# Side-chain swaps in an antibody Fv modelled against ferrous iron transport protein A

Target, ferrous iron transport protein A from Planctomycetota: MRFLRKVARMSSAISQTLPLELLATGEQGTVIEVDGDPNLVIRLEEIGLHSGVVVRMIQPGSPCILEINHQRYSFRFDESTQVFVDLTP

Starting Fv: VH: EVQLVESGGGLVQPGGSLRLSCAASGFTFSNYNMHWVRQAPGKGLEWVASINVWAGVTYYADSVKGRFTISADTSKNTAYLQMNSLRAEDTAVYYCARELNDDDWNLKGALDYWGQGTLVTVSS VL: DIQMTQSPSSLSASVGDRVTITCRASQDIGNRLAWYQQKPGKAPKLLIYSADSLQSGVPSRFSGSRSGTDFTLTISSLQPEDFATYYCQQLDPITGIITFGQGTKVEIK

Structure prediction before any mutation:
């Protein structure tokens, strides 16, 4: 039996910052920081995952499936790379 | 029992096209990434393409971008490799393979089941 | 692009020998490294995934290890059925591109 995680977020004027991979399916966030191994950071930014970009979580997991500018991407995050997003109402 | 069966290989002239099929059984096809890997005679393994079956996200080796298209049909539990503008260097045994998934949506990037392969020969 | 440098390209060994094969990644790939065995005319067989995890049904004489970007496959006591070609394989977490090493042929001496 798969256990679905409930995520209840009530935010009127307060931004919430979380790691990108923790977005629930359908949630959207704005990237505020890409951190980690410099080579991986550069490569992520080259494909468009940089500060200010809006991302939507299509499927959490490893890989996670993200939508950026109406295109879908598959990423595998680990301890060497962290992307932080800001959930804004 | 997991099974992968490739078909559609054969002799084709340069510039021609072929479509390979990989019929899958014994697992929930839509939960997996599927891959094509080729091996030229006497040579090593070369990855060709992959697809996340559920989301339709695809990846290609540089050597085949623009010429090959991977796809999947969940109603038939089948992955495909459409090969266009074939060249002599595309001659190889083509394997389909499944990416290991050891937990709910935790794909490991390793290929745990492989088909028997189908031979593609590109020559005049 | 991530390069995999596999060594040696071939080796000769006797039954009972300890055999070590290495792959070096050109960048940090974490533990996304697999090892395969291939015999002539057959599809490859997965031995090790995630650098050091033994695939089900693979004999315990096979093991994998990682030190930074250096990965090692070890066969602790070579058996007659282990004469084959071995490949490492990485997956790029960003692009999803897979690269195999060039292969190591293990022969009986």
């Amino acid at each position: 039996m798969r256990f679905l995680r409930k995520v209840a977020r009530m935010s009127s004027a307060i931004s919430q910052t979380l790691p990108l991979e923790l977005l629930a399916t359908g949630e959207q966030g704005t990237v505020i920081e890409v951190d980690g191994d410099p080579n991986l950071v550069i490569r992520l930014e080259e494909i468009g995952l940089h500060s200010g970009v809006v991302v939507r979580m299509i499927q959490p997991g490893s890989p996670c499936i993200l939508e950026i500018n109406h295109q879908r991407y598959s990423f595998r995050f680990d301890e060497s790379t962290q992307v932080f997003v800001d959930l804004t109402p | 029992e997991v099974q992968l069966v490739e078909s559609g290989g054969g002799l084709v002239q340069p510039g021609g096209s072929l479509r390979l099929s990989c019929a899958a059984s014994g697992f929930t096809f839509s939960n997996y990434n599927m891959h094509w890997v080729r091996q030229a005679p006497g040579k090593g393994l070369e990855w060709v393409a992959s697809i996340n079956v559920w989301a339709g996200v695809t990846y290609y080796a540089d050597s085949v971008k623009g010429r090959f298209t991977i796809s999947a049909d969940t109603s038939k539990n089948t992955a495909y490799l459409q090969m266009n503008s074939l060249r002599a260097e595309d001659t190889a045994v083509y394997y389909c393979a499944r990416e290991l998934n050891d937990d709910d949506w935790n794909l490991k990037g390793a290929l745990d089941y492989w088909g028997q392969g189908t031979l593609v020969t590109v020559s005049s | 692009d991530i390069q995999m440098t596999q060594s040696p390209s071939s080796l000769s060994a006797s039954v009972g020998d300890r055999v070590t094969i290495t792959c070096r990644a050109s960048q940090d790939i974490g533990n996304r490294l697999a090892w395969y065995q291939q015999k002539p005319g057959k599809a490859p067989k997965l031995l090790i995934y995630s650098a050091d995890s033994l695939q089900s049904g693979v004999p315990s004489r096979f093991s994998g290890s990682r030190s930074g970007t250096d990965f090692t496959l070890t066969i602790s006591s070579l058996q007659p059925e282990d004469f084959a070609t071995y490949y490492c394989q990485q997956l790029d977490p960003i692009t999803g591109i897979i690269t195999f090493g060039q292969g190591t042929k293990v022969e009986i001496k």

The modelled site spanned a target helix bearing Leu40, Arg43 and Leu44, strands bearing Ile58, Gln59, Ile65 and Arg72 to Phe75, and loops around Ser62 and Arg76. In the starting design, CDR-H2 lay against the strands, CDR-L3 met the helix, and CDR-H3 and CDR-L3 converged on Arg76. Salt bridges joined H:Glu99 to Arg76, L:Asp92 to Arg43 and L:Arg32 to Asp78.

Binder residues carry the prefix H: (heavy chain) or L: (light chain) and are numbered sequentially along each chain; unprefixed residues are the target's. All structures, and all gains, losses and neutral effects, were computational estimates rather than measurements. Each mutant was built on the best design so far and compared with it.

## L:Pro93Ile

The binder was altered by L:Pro93Ile, and its predicted grip on the target loosened greatly. The proline had rested against Arg76 and shared a backbone hydrogen bond with it. The mutant could not be placed reliably. Proline restricts backbone rotation, so its ring may have held CDR-L3 in a shape suited to Arg76.

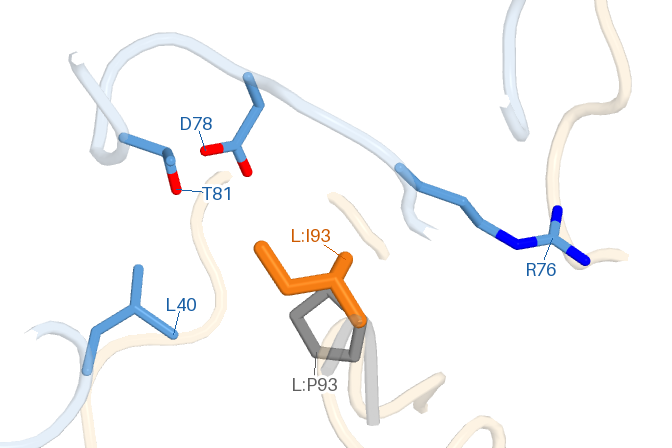
L:Pro93Ile with Leu40, Arg76 and Asp78, showing the old side chain in gray, the new one in orange and target residues in blue. Throughout, dashed lines are the polar contacts of just the one model drawn; the text goes by what most predictions agree on, which may be fewer bonds.

## H:Leu107Ser and L:Pro93Gln

Relative to the best design so far, H:Leu107Ser with L:Pro93Gln was predicted to bind worse. H:Leu107 had lain against Pro63 while its backbone hydrogen-bonded to Ser62 and Arg76. No dependable complex emerged, and this mutant could not separate the loss of the leucine from that of the proline.

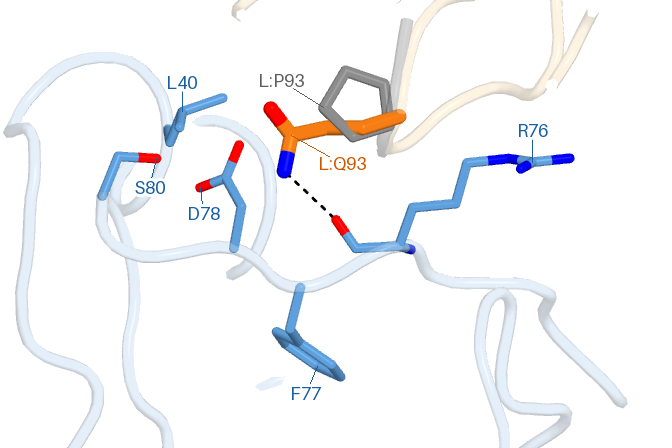
L:Pro93Gln with Leu40, Arg76, Phe77 and Asp78.

## L:Asp92Lys

Mutant L:Asp92Lys showed sharply diminished binding in the prediction. The aspartate had formed a salt bridge with Arg43. The new binding geometry was uncertain, but reversing the charge plausibly turned attraction to the target helix into repulsion.

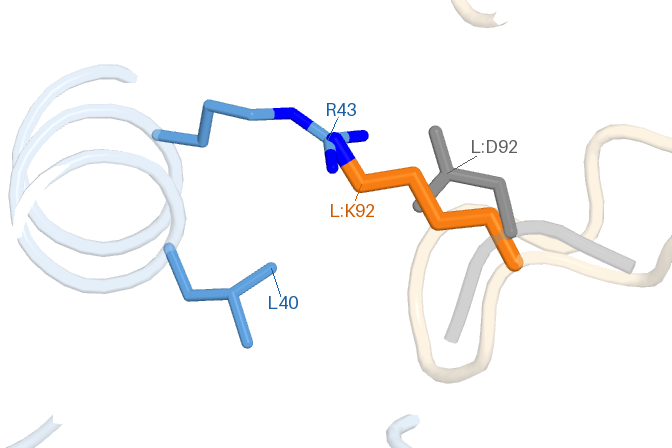
L:Asp92Lys laid onto the earlier design's pose, with Leu40 and Arg43.

## H:Glu99Gln and L:Pro93Asp

The computed effect of H:Glu99Gln with L:Pro93Asp on binding was strongly unfavorable. Both original residues had engaged Arg76, the glutamate through a salt bridge that neutral glutamine cannot form. Supplying an acid at L:93 evidently did not compensate. Without a trustworthy model of the complex, neither swap could be singled out.

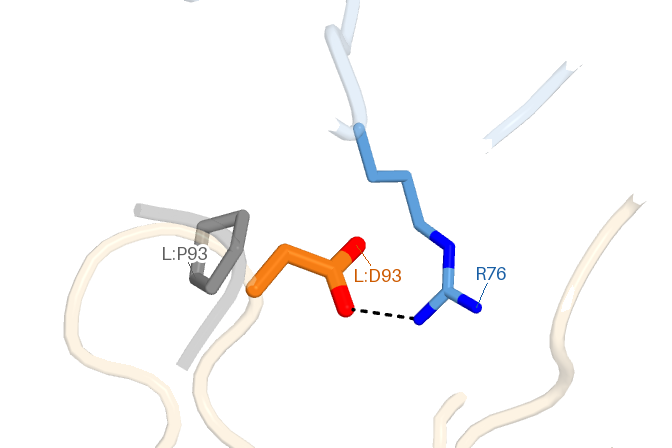
L:Pro93Asp with Arg76.

## H:Trp54Leu

In the computational screen, H:Trp54Leu was predicted to leave binding about unchanged. The tryptophan had covered Ile58 and Gln59, whereas leucine only grazed Gln59. Elsewhere, H:Tyr59 gained a hydrogen bond to Ser74. Either the large ring contributed little or the new bond offset its loss. The swap was not retained.

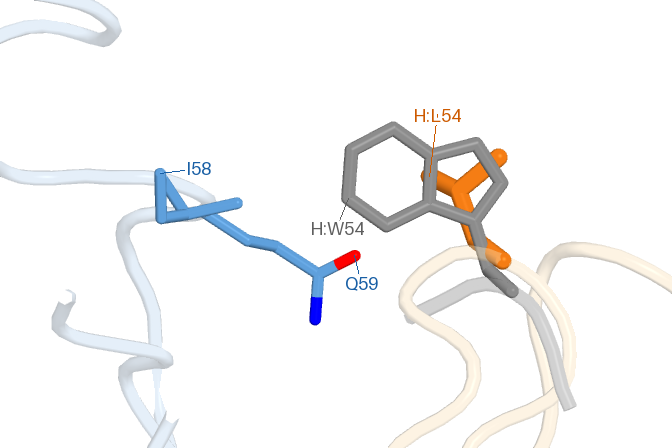
H:Trp54Leu with Ile58 and Gln59.

## H:Asn31Gly, H:Trp105Arg and L:Thr95Gly

The binder was altered by H:Asn31Gly, H:Trp105Arg and L:Thr95Gly, and its predicted grip tightened. This mutant became the best design so far.

H:Arg105 preserved the tryptophan's contact with Gln59 and backbone hydrogen bond with Ser62, and added a hydrogen bond to the Pro60 backbone. L:Thr95 had only brushed Arg43, whereas L:Gly95 bonded backbone to backbone with Ser74, perhaps because glycine let the loop approach the strand. H:31 made no lasting contact in either form. The H:Ala55 backbone also gained a bond to Arg72, while L:Pro93 lost its packing against Arg76. The benefit could not be assigned to any one swap.

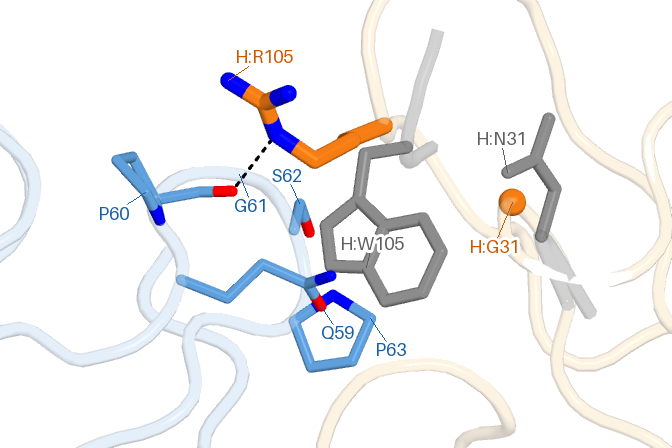
H:Trp105Arg and H:Asn31Gly, with target residues Gln59 to Pro63.

## H:Tyr59His and H:Asn106Gly

Relative to the best design so far, H:Tyr59His with H:Asn106Gly was expected to bind far worse. The tyrosine had leaned on Ser74 and hydrogen-bonded to its backbone, while the asparagine had only skimmed Ser62. The mutant's placement was unreliable. Histidine may have been too short to replace the tyrosine, or glycine may have made CDR-H3 too flexible.

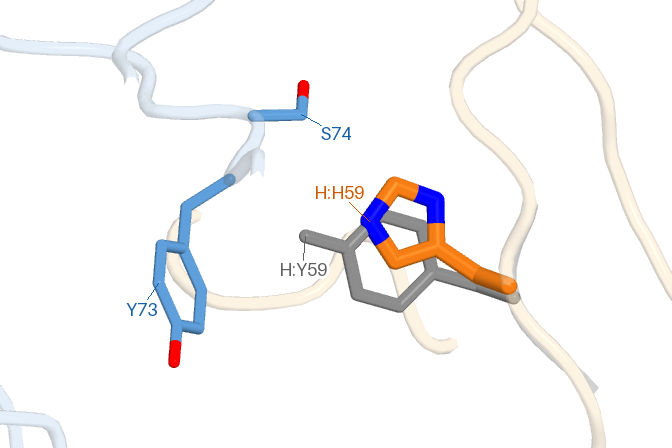
H:Tyr59His with Tyr73 and Ser74.

## L:Leu91Ile

Mutant L:Leu91Ile showed enhanced binding in the prediction and became the best design so far. Both isomers sat against Arg76, but with isoleucine, L:Pro93 regained its own packing against that arginine. Branching closer to the backbone may have settled CDR-L3 more snugly around Arg76.

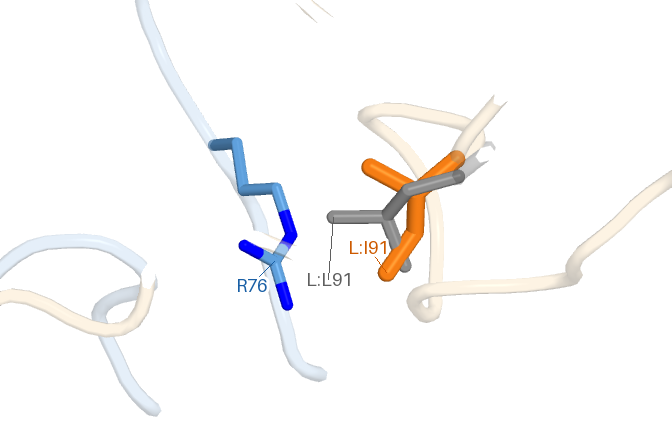
L:Leu91Ile with Arg76.

## L:Pro93Glu and L:Ile94Val

The computed effect of L:Pro93Glu with L:Ile94Val was unfavorable. Glutamate kept the proline's contacts with Leu40 and Arg76, including the backbone hydrogen bond, but brought a negative charge close to Asp78. L:Ile94 had reached Leu40, Arg43, Leu44 and Phe75, whereas the smaller valine retained only Leu44 and Phe75. Charge repulsion and poorer filling of this largely hydrophobic patch could both have contributed.

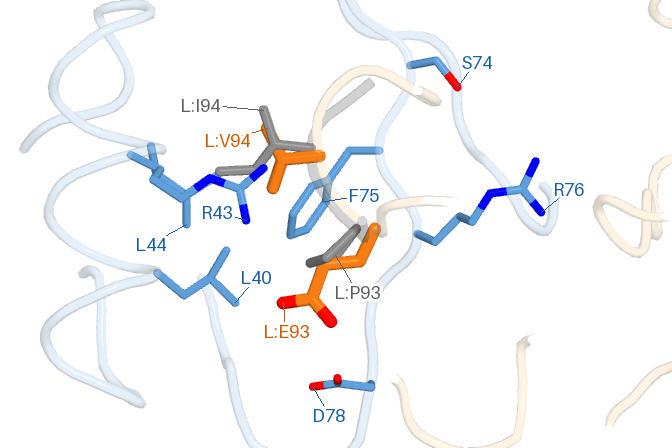
L:Pro93Glu and L:Ile94Val with Leu40, Arg43, Leu44, Phe75, Arg76 and Asp78.

## H:Val57Ala, L:Ile91Thr and L:Asp92Glu

In the screen, H:Val57Ala, L:Ile91Thr and L:Asp92Glu together were predicted to weaken binding greatly. The original residues had contacted Ile65 and Arg72, Arg76, and Arg43, respectively. Alanine and threonine offered less nonpolar surface, and glutamate moved the charge farther from the backbone. No credible arrangement of the complex was obtained to show which change mattered.

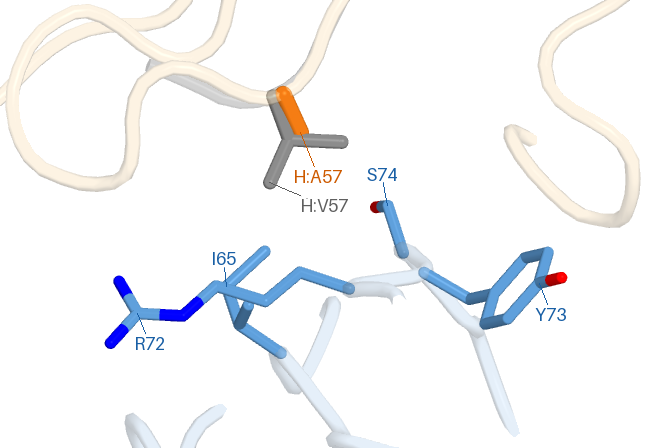
H:Val57Ala laid onto the earlier design's pose, with Ile65, Arg72, Tyr73 and Ser74.

## H:Asp104Ile

The binder was altered by H:Asp104Ile, and its predicted grip stayed about as it was. Neither residue contacted the target consistently, which probably explained why exchanging a charge for a hydrophobic group mattered so little. The aspartate was kept.

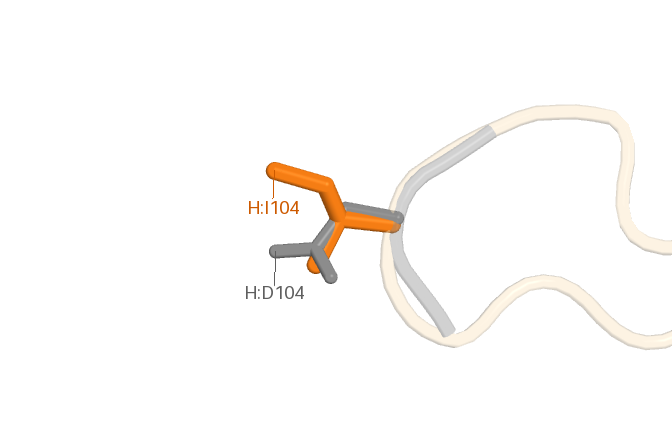
H:Asp104Ile, with no target residue close enough to be drawn.

## H:Asn52Trp

Relative to the best design so far, H:Asn52Trp was predicted to bind worse. Tryptophan extended the asparagine's contact with Ile65 to Pro63, and H:Tyr59 gained a hydrogen bond to Ser74. However, H:Ala55 lost Ile65, H:Val57 lost Arg72, and L:Asp28 came near the like-charged Asp37. The bulky ring appeared to gain its contact by displacing its CDR-H2 neighbors.

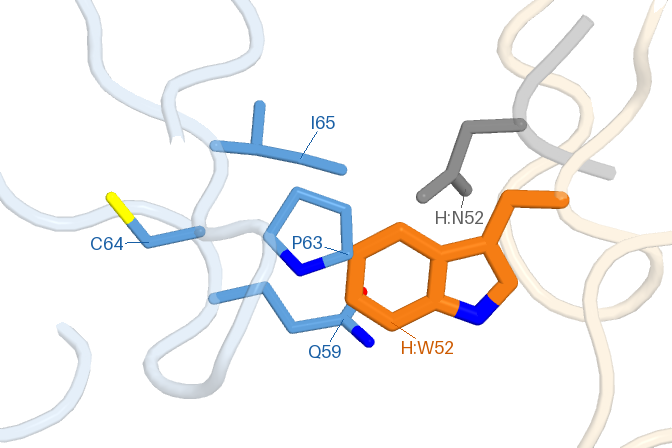
H:Asn52Trp with Gln59, Pro63 and Ile65.

## H:Glu99Ser, H:Arg105Leu and L:Ile91Leu

The mutant combining H:Glu99Ser, H:Arg105Leu and L:Ile91Leu showed greatly diminished binding in the prediction. Serine removed the charge that had paired with Arg76, leucine at H:105 lacked the arginine's side-chain capacity to hydrogen-bond with Gln59, and the light-chain swap undid an earlier gain. The complex could not be modelled with confidence, leaving their separate costs unknown.

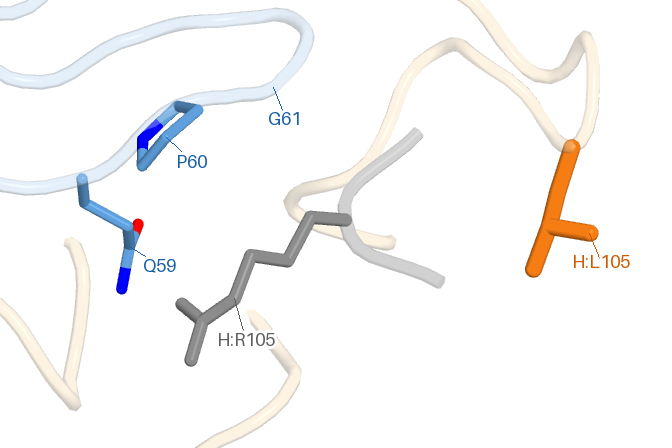
H:Arg105Leu laid onto the earlier design's pose, with Gln59, Pro60 and Gly61.

## H:Glu99Asp

The computed effect of H:Glu99Asp was strongly unfavorable. Aspartate still formed the salt bridge with Arg76, and the only contact lost was that of H:Val57 with Arg72. The shorter acid may have strained the fit to reach its partner, but the contacts did not explain so large a drop.

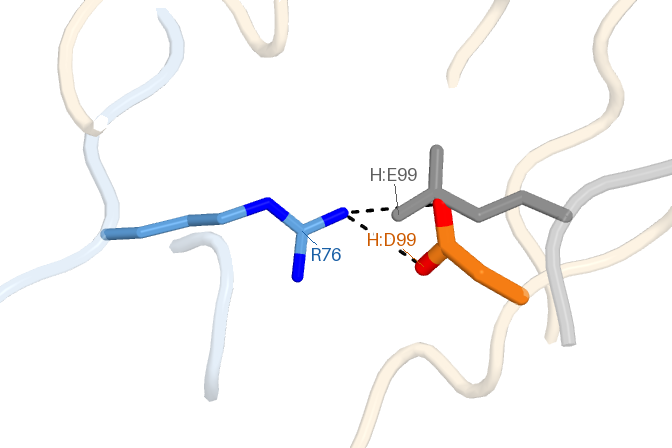
H:Glu99Asp with Arg76.

## H:Lys108Arg

In the screen, H:Lys108Arg was predicted to weaken binding. Lysine had made only glancing contact with Arg76, whereas arginine hydrogen-bonded to the Phe77 backbone and lay against Asp78. Meanwhile, H:Arg105 and H:Leu107 lost their backbone bonds with Ser62, H:Arg105 stopped packing against Gln59, and L:Asp28 approached the like-charged Asp37. The new interactions seemed to draw CDR-H3 away from the Ser62 loop.

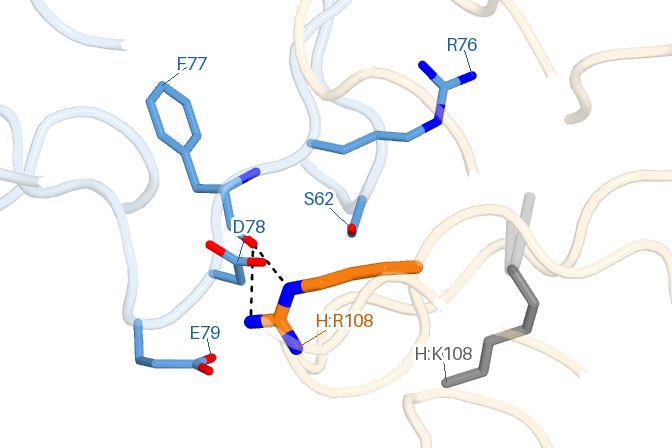
H:Lys108Arg with Ser62, Arg76, Phe77 and Asp78.

## H:Leu107Phe, H:Gly109Glu and L:Ile94Val

The binder was altered by H:Leu107Phe, H:Gly109Glu and L:Ile94Val, and its predicted grip loosened greatly. The heavy-chain swaps added bulk where the backbone of H:Leu107 had bridged Ser62 and Arg76 and where H:Gly109 had lightly met Arg76. Valine again trimmed the side chain facing the helix. Crowding or lost packing could have been responsible, but the modelled orientation was too uncertain to tell.

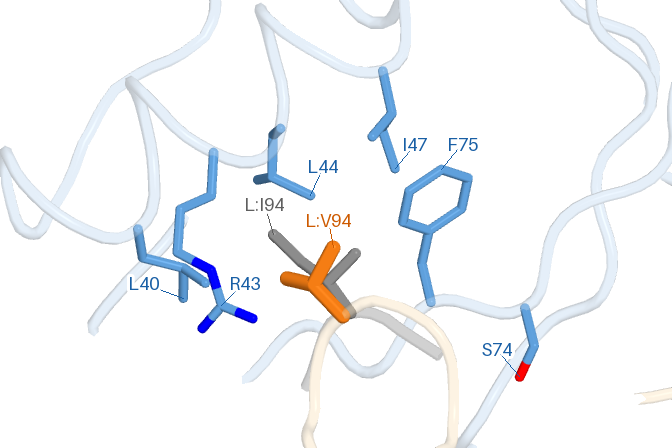
L:Ile94Val with Leu40, Arg43, Leu44, Ile47 and Phe75.

## H:Asn101Lys and L:Gly30Arg

Relative to the best design so far, H:Asn101Lys with L:Gly30Arg was predicted to bind better, and both swaps were carried forward. L:Gly30 had scarcely reached Glu79, whereas arginine formed a salt bridge with it and rested against Ser80. H:101 had no persistent contact before or after. H:Arg105 gave up its Gln59 packing and Ser62 backbone bond, but H:Asn106 now met Ser62 and hydrogen-bonded to its backbone. The added charge pair at the acidic loop was a plausible cause, although neither swap was tested alone.

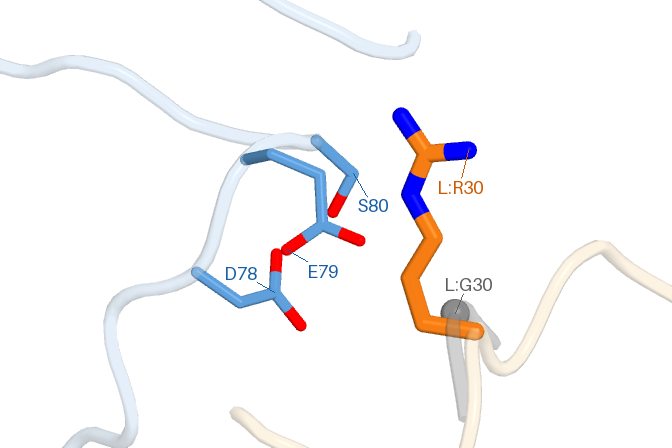
L:Gly30Arg with Asp78, Glu79 and Ser80.

## H:Leu107Ser

Mutant H:Leu107Ser showed roughly preserved binding in the prediction and was not adopted. Serine lost the contact with Pro63 but kept the backbone bonds to Ser62 and Arg76, while H:Arg105 replaced H:Asn106 as a partner of Ser62. The position therefore seemed to act mainly through its backbone. This pointed to L:Pro93Gln as the likelier liability in the earlier double mutant, though the background had since changed.

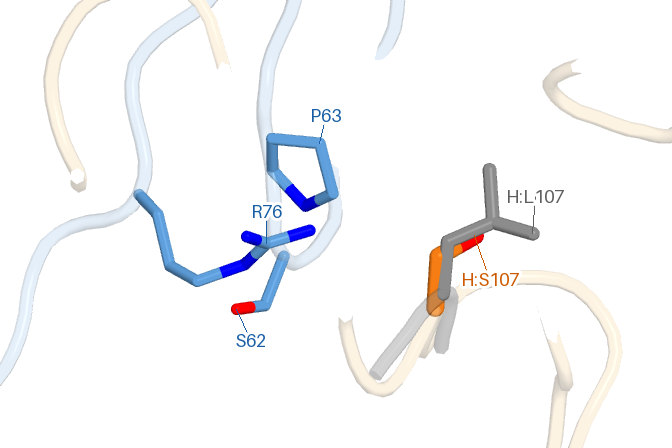
H:Leu107Ser with Ser62, Pro63 and Arg76.

## The final design and the target's preferences

Best design overall: VH: EVQLVESGGGLVQPGGSLRLSCAASGFTFSGYNMHWVRQAPGKGLEWVASINVWAGVTYYADSVKGRFTISADTSKNTAYLQMNSLRAEDTAVYYCARELKDDDRNLKGALDYWGQGTLVTVSS VL: DIQMTQSPSSLSASVGDRVTITCRASQDIRNRLAWYQQKPGKAPKLLIYSADSLQSGVPSRFSGSRSGTDFTLTISSLQPEDFATYYCQQIDPIGGIITFGQGTKVEIK

It carried H:Asn31Gly, H:Asn101Lys, H:Trp105Arg, L:Gly30Arg, L:Leu91Ile and L:Thr95Gly. It was predicted to bind far better than the starting design, with moderate confidence in the modelled interface.

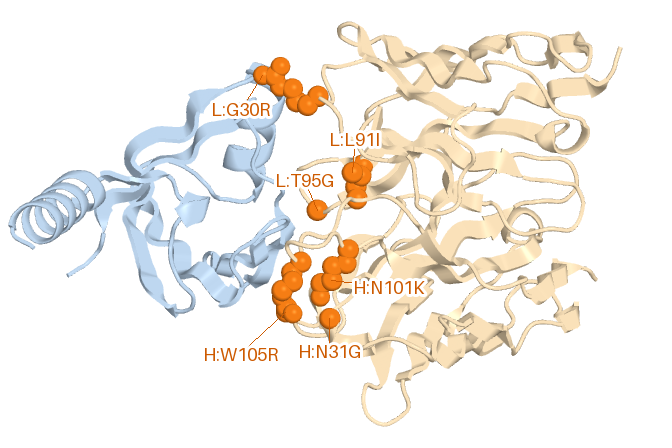
The whole final complex, with the target in pale blue, the binder in pale orange and side chains that differ from the start as orange spheres.

The predictions favored matching charges across the site: glutamate at H:99 for Arg76, aspartate at L:92 for Arg43, and arginines at L:32 and L:30 for Asp78 and Glu79. In CDR-L3 they favored isoleucine at L:91, proline at L:93 beside Arg76, and isoleucine at L:94 against the helix and Phe75. The best design also used H:Val57 on Ile65 and Arg72, H:Tyr59 and L:Gly95 at Ser74, and the H:107 backbone between Ser62 and Arg76. Several of these preferences rested only on contacts or combined swaps.

The swaps tried singly at H:54, H:104 and H:107 were tolerated. The predictions argued against replacing L:Pro93, reversing the charge at L:92, shortening or neutralizing H:Glu99, and enlarging H:52 or H:108, where new contacts came at the expense of established ones.